The target was a helix-turn-helix XRE-family transcriptional regulator from Candidatus Termititenax persephonae.

Target sequence: MEHKMISQNKALFLLAHKIKKMRKQRSLTLEKLAYENDISKGNLSDIENCRRSPSLATLVKIANGLGCKVRDLLTF

Starting minibinder: MSEEEAEIVLEALYIAALQMASNPGKAKVFIVEVDGRKFRLTREDFAKIRRLVKAKGSELAEEVAEELAELAEELAEE

All structures and binding outcomes described here were computed, and none was measured.

## Variant 1: E4R

Glu4, in the binder's first helix, had no lasting contact with the target. With E4R the design ranked higher and became the running best. Arg4 made no lasting contact either, so the interface did not explain the gain.

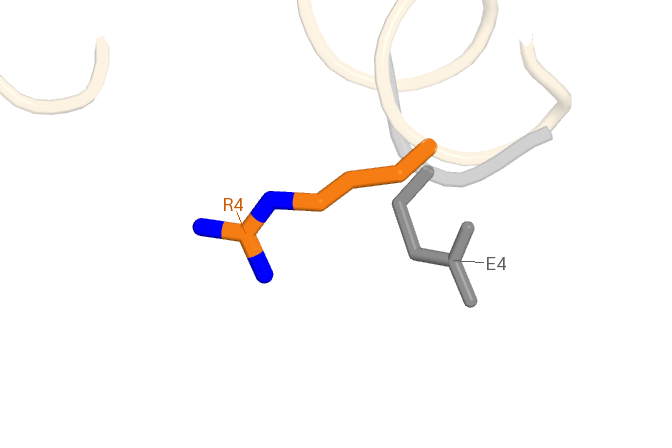
The E4R site, with the old side chain gray and the new one orange; target residues, blue in close-ups, are too distant to appear here. Each close-up shows one of several predicted models, with close polar atoms joined by dashes; the text counts only contacts that most of the models share.

## Variant 2: A6I+S22G

Both swaps lay in helix 1. Ala6 did not engage the target, whereas Ser22 rested against target Ala11 and made a backbone hydrogen bond to target Lys10. The pair ranked higher and was carried forward.

Ile6 found no partner, and Gly22 only grazed target Lys10, Ala11, Leu14 and Phe76. Binder Leu10 also loosened its contact with target Leu56. Glycine may have eased the local backbone geometry, but neither swap could be credited alone.

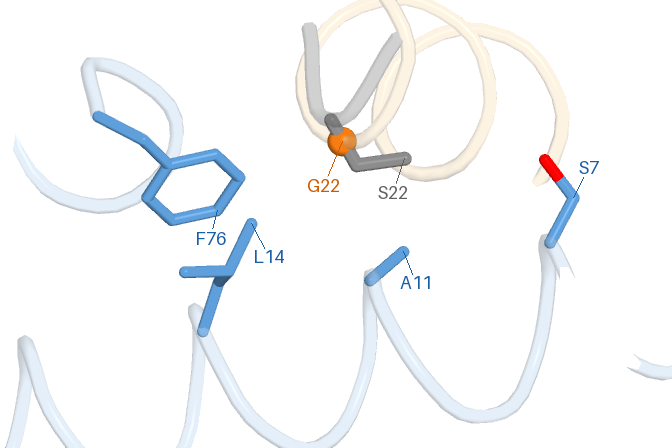
S22G with target Ser7, Ala11, Leu14 and Phe76.

## Variant 3: E7A+A55E

Neither Glu7 in helix 1 nor Ala55 in helix 2 touched the target consistently. This variant ranked lower than the running best and was dropped. The new residues also stayed out of the interface, leaving the loss unexplained.

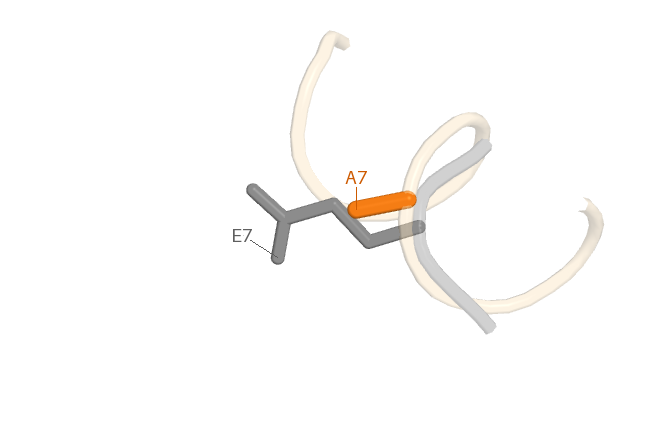
E7A, with no target residue near enough to show.

## Variant 4: L71Y+E74N

In the binder's third helix, Leu71 lay against target Leu74, and Glu74 formed a salt bridge with target Arg71. Swapping both gave a design that ranked far lower and was not kept. It could not be placed reliably on the target. A bulky tyrosine, the loss of a negative charge, or both might have been responsible.

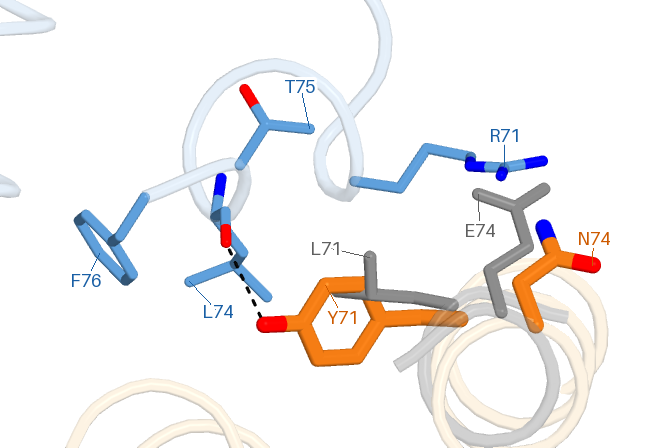
L71Y+E74N with target Arg71, Leu74, Thr75 and Phe76.

## Variant 5: A21L

Ala21 in helix 1 sat against target Phe76. A21L ranked far lower, so alanine stayed.

Leu21 reached target Ala11 as well as Phe76, but the binder shifted. Its Tyr14 lost target Leu74, and its Leu18 lost target Leu15 and Leu74. The larger side chain probably acted as a wedge, gaining a local contact at the expense of hydrophobic packing along the helix.

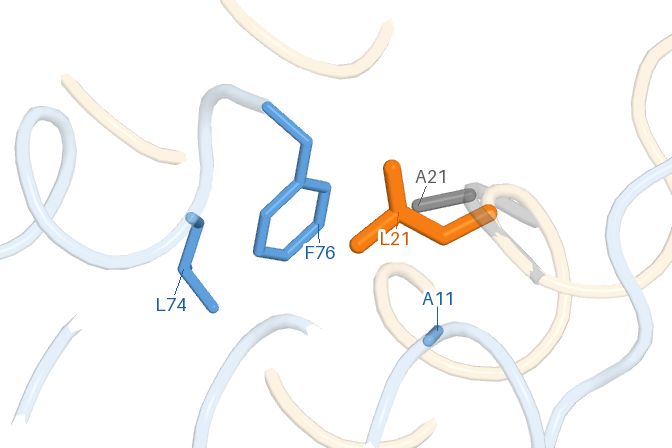
A21L with target Ala11, Leu74 and Phe76, the old binder superimposed on the new pose.

## Variant 6: L10T+L71I

Leu10 in helix 1 brushed target Leu56, while Leu71 in helix 3 contacted target Leu74. The combination ranked far lower and was discarded. No dependable binding arrangement emerged. Threonine and isoleucine both branch next to the backbone and suit helices less well than leucine, which may have mattered at either site.

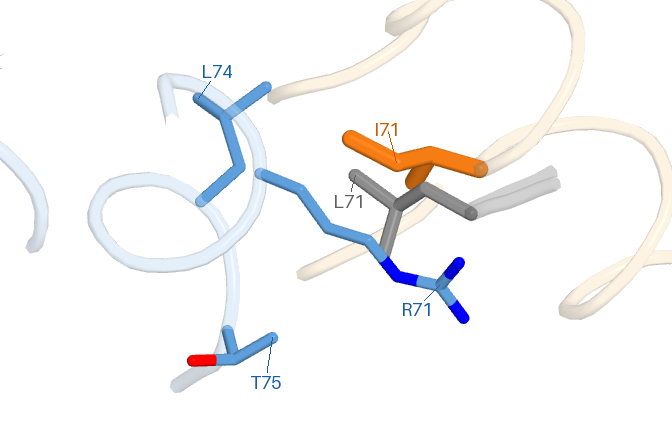
L71I with target Arg71, Leu74 and Thr75.

## Variant 7: L71F

Here binder Leu71, the partner of target Leu74, was changed alone. The variant ranked far lower, and the running best stood.

Phe71 still met target Leu74, but contacts in helix 1 suffered: binder Glu11, Tyr14 and Leu18 lost target Ser55, Leu74 and Ala11, respectively. Since both side chains are hydrophobic, shape was the likely problem, with the rigid ring disturbing the fit elsewhere.

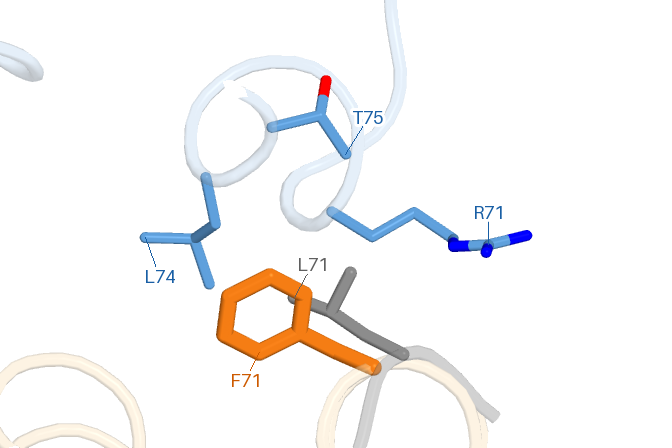
L71F with target Arg71, Leu74 and Thr75.

## Variant 8: Q19S+E74K

Gln19 in helix 1 leaned on target Gln8, and Glu74 in helix 3 paired with target Arg71. The variant ranked about the same and was not adopted.

Neither Ser19 nor Lys74 held a target contact. Both old interactions therefore seemed dispensable, unless the swaps offset each other. Binder Glu70, which also bridged to target Arg71, may have been enough to balance that charge.

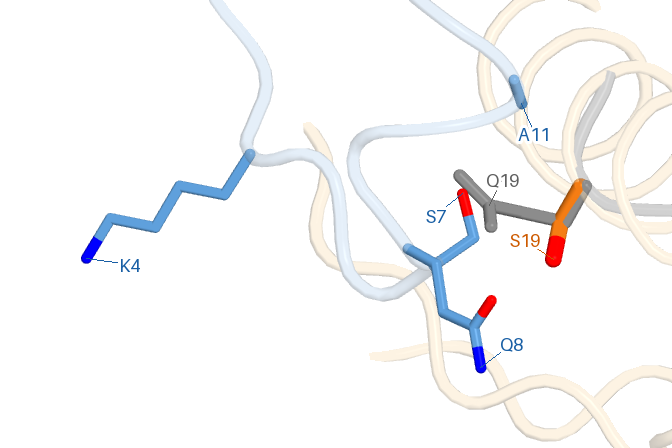
Q19S with target Lys4, Ser7, Gln8 and Ala11.

## Variant 9: E63R+L75I

Glu63 and Leu75, both in helix 3, lacked stable target contacts. Together these swaps ranked higher, and both joined the running best. Arg63 and Ile75 were equally uninvolved with the target, so the contacts revealed neither the cause nor which swap helped.

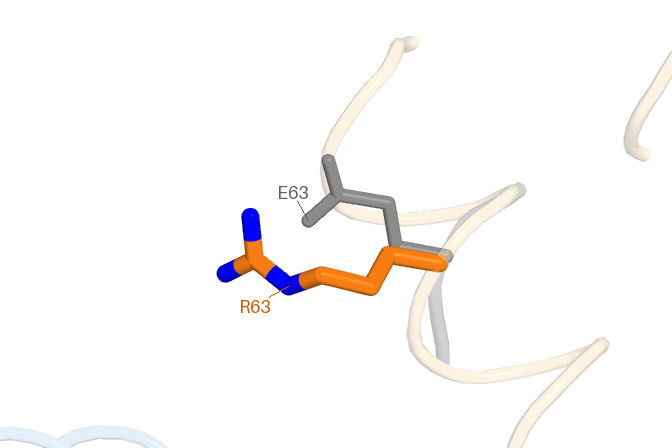
E63R, with no target residue within drawing distance.

## Variant 10: V53A

Val53 belonged to helix 2 and had no regular partner on the target. Trimmed to alanine there, the design ranked lower, and valine was retained. Ala53 had no partner either. The interface offered no explanation, although a smaller side chain might have weakened the binder's own packing.

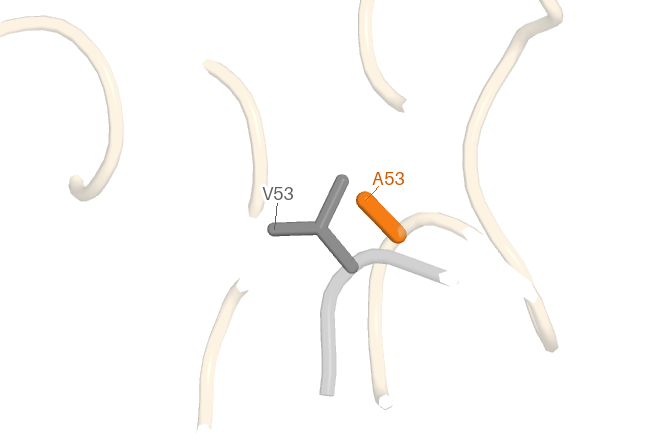
V53A, with no target residue close enough to appear.

## Variant 11: L10E

Leu10 in helix 1 made only glancing contact with target Leu56. L10E ranked far lower and was set aside. The binder's position on the target became uncertain.

Placing a charge beside a hydrophobic target residue was probably costly. A need for a nonpolar side chain here would also fit the earlier variant containing L10T.

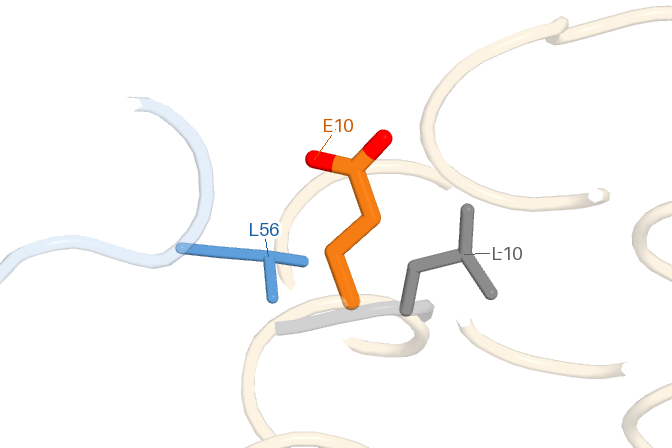
L10E with target Leu56.

## Variant 12: E7A+L71A

Glu7 in helix 1 had no persistent target contact, while Leu71 in helix 3 rested on target Leu74. The double alanine variant ranked far lower, leaving the running best unchanged.

Ala71 touched target Arg71 instead. Binder Tyr14, Glu70 and Glu74 gained packing against target Pro54, Arg71 and Thr75, respectively. However, binder Leu18 lost target Leu15 and Phe76, and binder Glu67 lost its hydrogen bond to the backbone of target Arg71. Alanine was plausibly too short to replace leucine, but E7A had appeared in another losing variant and may have contributed.

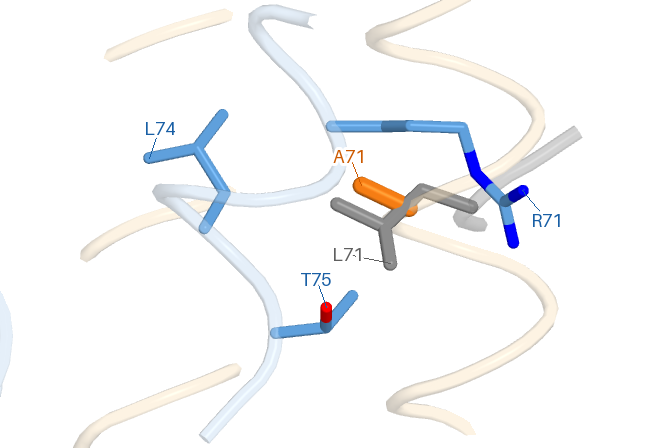
L71A with target Arg71, Leu74 and Thr75.

## Variant 13: A17V

Ala17 in helix 1 made no sustained contact with the target. A17V ranked higher and became part of the running best.

Val17 made none either, but binder Leu10 regained its packing against target Leu56, and binder Leu71 added a contact with target Arg71. The extra bulk may have helped indirectly, by settling the binder's helices against the target.

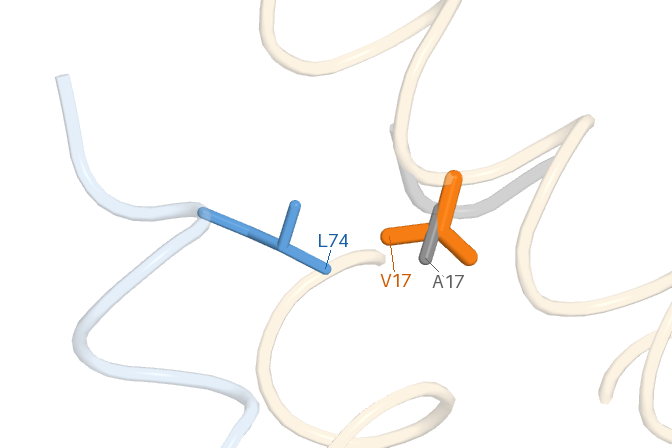
A17V with target Leu74.

## Variant 14: L60S

Leu60 in helix 3 lay against target Val60. The ranking was essentially unchanged by L60S, and leucine was kept. Ser60 gave up the contact, while binder Asn23 gained one with target Ser7. The hydrophobic contact apparently mattered little, or the new one compensated.

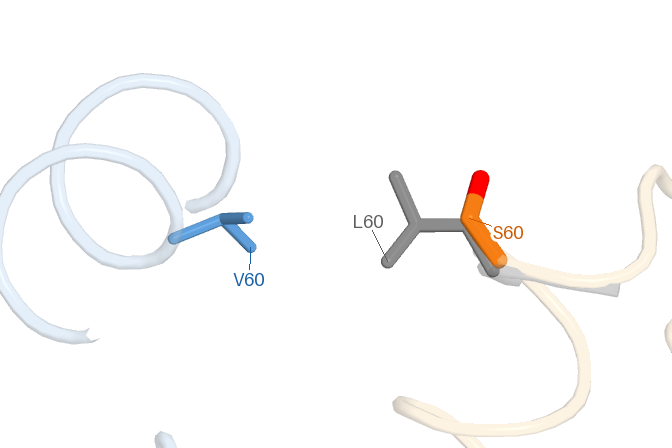
L60S with target Val60.

## Variant 15: V64I

Val64 in helix 3 touched target Leu56. V64I ranked roughly level with the running best and was not carried forward. Ile64 reached target Leu56, Val60 and Val70, but binder Leu60 lost target Val60. The added methyl group seemed to redistribute packing without improving it.

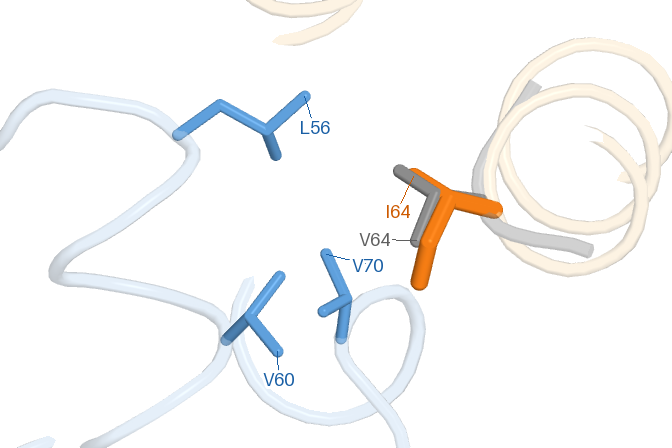
V64I with target Leu56, Val60 and Val70.

## Variant 16: Y14L+L71W

Tyr14 in helix 1 hydrogen-bonded to the backbone of target Pro54 and nestled among target Ser55, Leu56, Leu59 and Leu74. Leu71 in helix 3 contacted target Arg71 and Leu74. This pair of swaps ranked far lower and was dropped.

No convincing complex was predicted. Leucine cannot supply tyrosine's side-chain hydrogen bond, and tryptophan is larger than the phenylalanine that had already fared poorly at binder position 71. Either swap could have caused the loss.

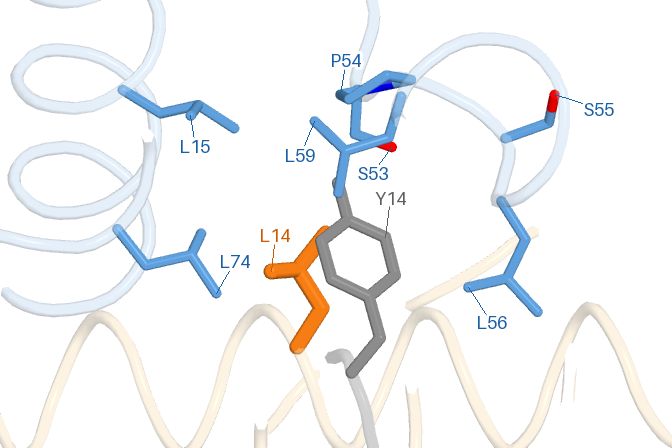
Y14L with target Leu15, Ser53, Pro54, Ser55, Leu56, Leu59 and Leu74.

## The resulting design

The best design overall was variant 13, carrying E4R+A6I+A17V+S22G+E63R+L75I. It ranked far higher than the start, and its interface was predicted with confidence.

Final sequence: MSEREIEIVLEALYIAVLQMAGNPGKAKVFIVEVDGRKFRLTREDFAKIRRLVKAKGSELAERVAEELAELAEEIAEE

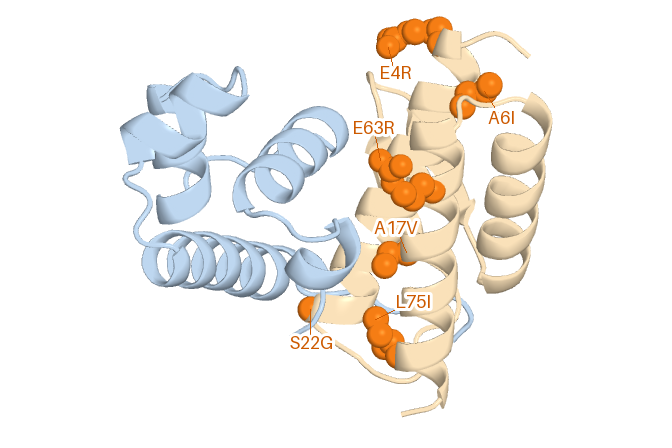
The whole final complex, with the target pale blue, the binder pale orange and side chains that differ from the start as orange spheres.

## What the predictions favored

The predictions favored a binder whose first and third helices covered the target's hydrophobic surface. In helix 1, nonpolar Leu10 met target Leu56, and Glu11 hydrogen-bonded to that residue's backbone. Binder Tyr14 combined aromatic packing with a hydrogen bond to the backbone of target Pro54. Binder Leu18 covered target Ala11, Leu15 and Phe76, and a small Ala21 fitted against the same phenylalanine.

In helix 3, Leu71 met target Leu74 and Arg71, and every variant that replaced it ranked far lower, although only phenylalanine was tested alone. Acidic side chains completed this face: binder Glu67 bonded to the backbone of target Val70 and Arg71, while binder Glu70 and Glu74 formed salt bridges with that arginine. The roles of binder Glu11, Leu18, Glu67 and Glu70 rested on modelled contacts alone, and Tyr14 was never changed by itself.

The predictions argued against a negative charge at binder position 10, a bulky residue at 21, a reshaped side chain at 71 and, less strongly, a shortened one at 53. Binder positions 19, 60, 64 and 74 each tolerated a swap. Every gain came from variants whose new residues had little or no direct target contact, so the predictions favored preserving the central hydrophobic fit and adjusting the residues around it.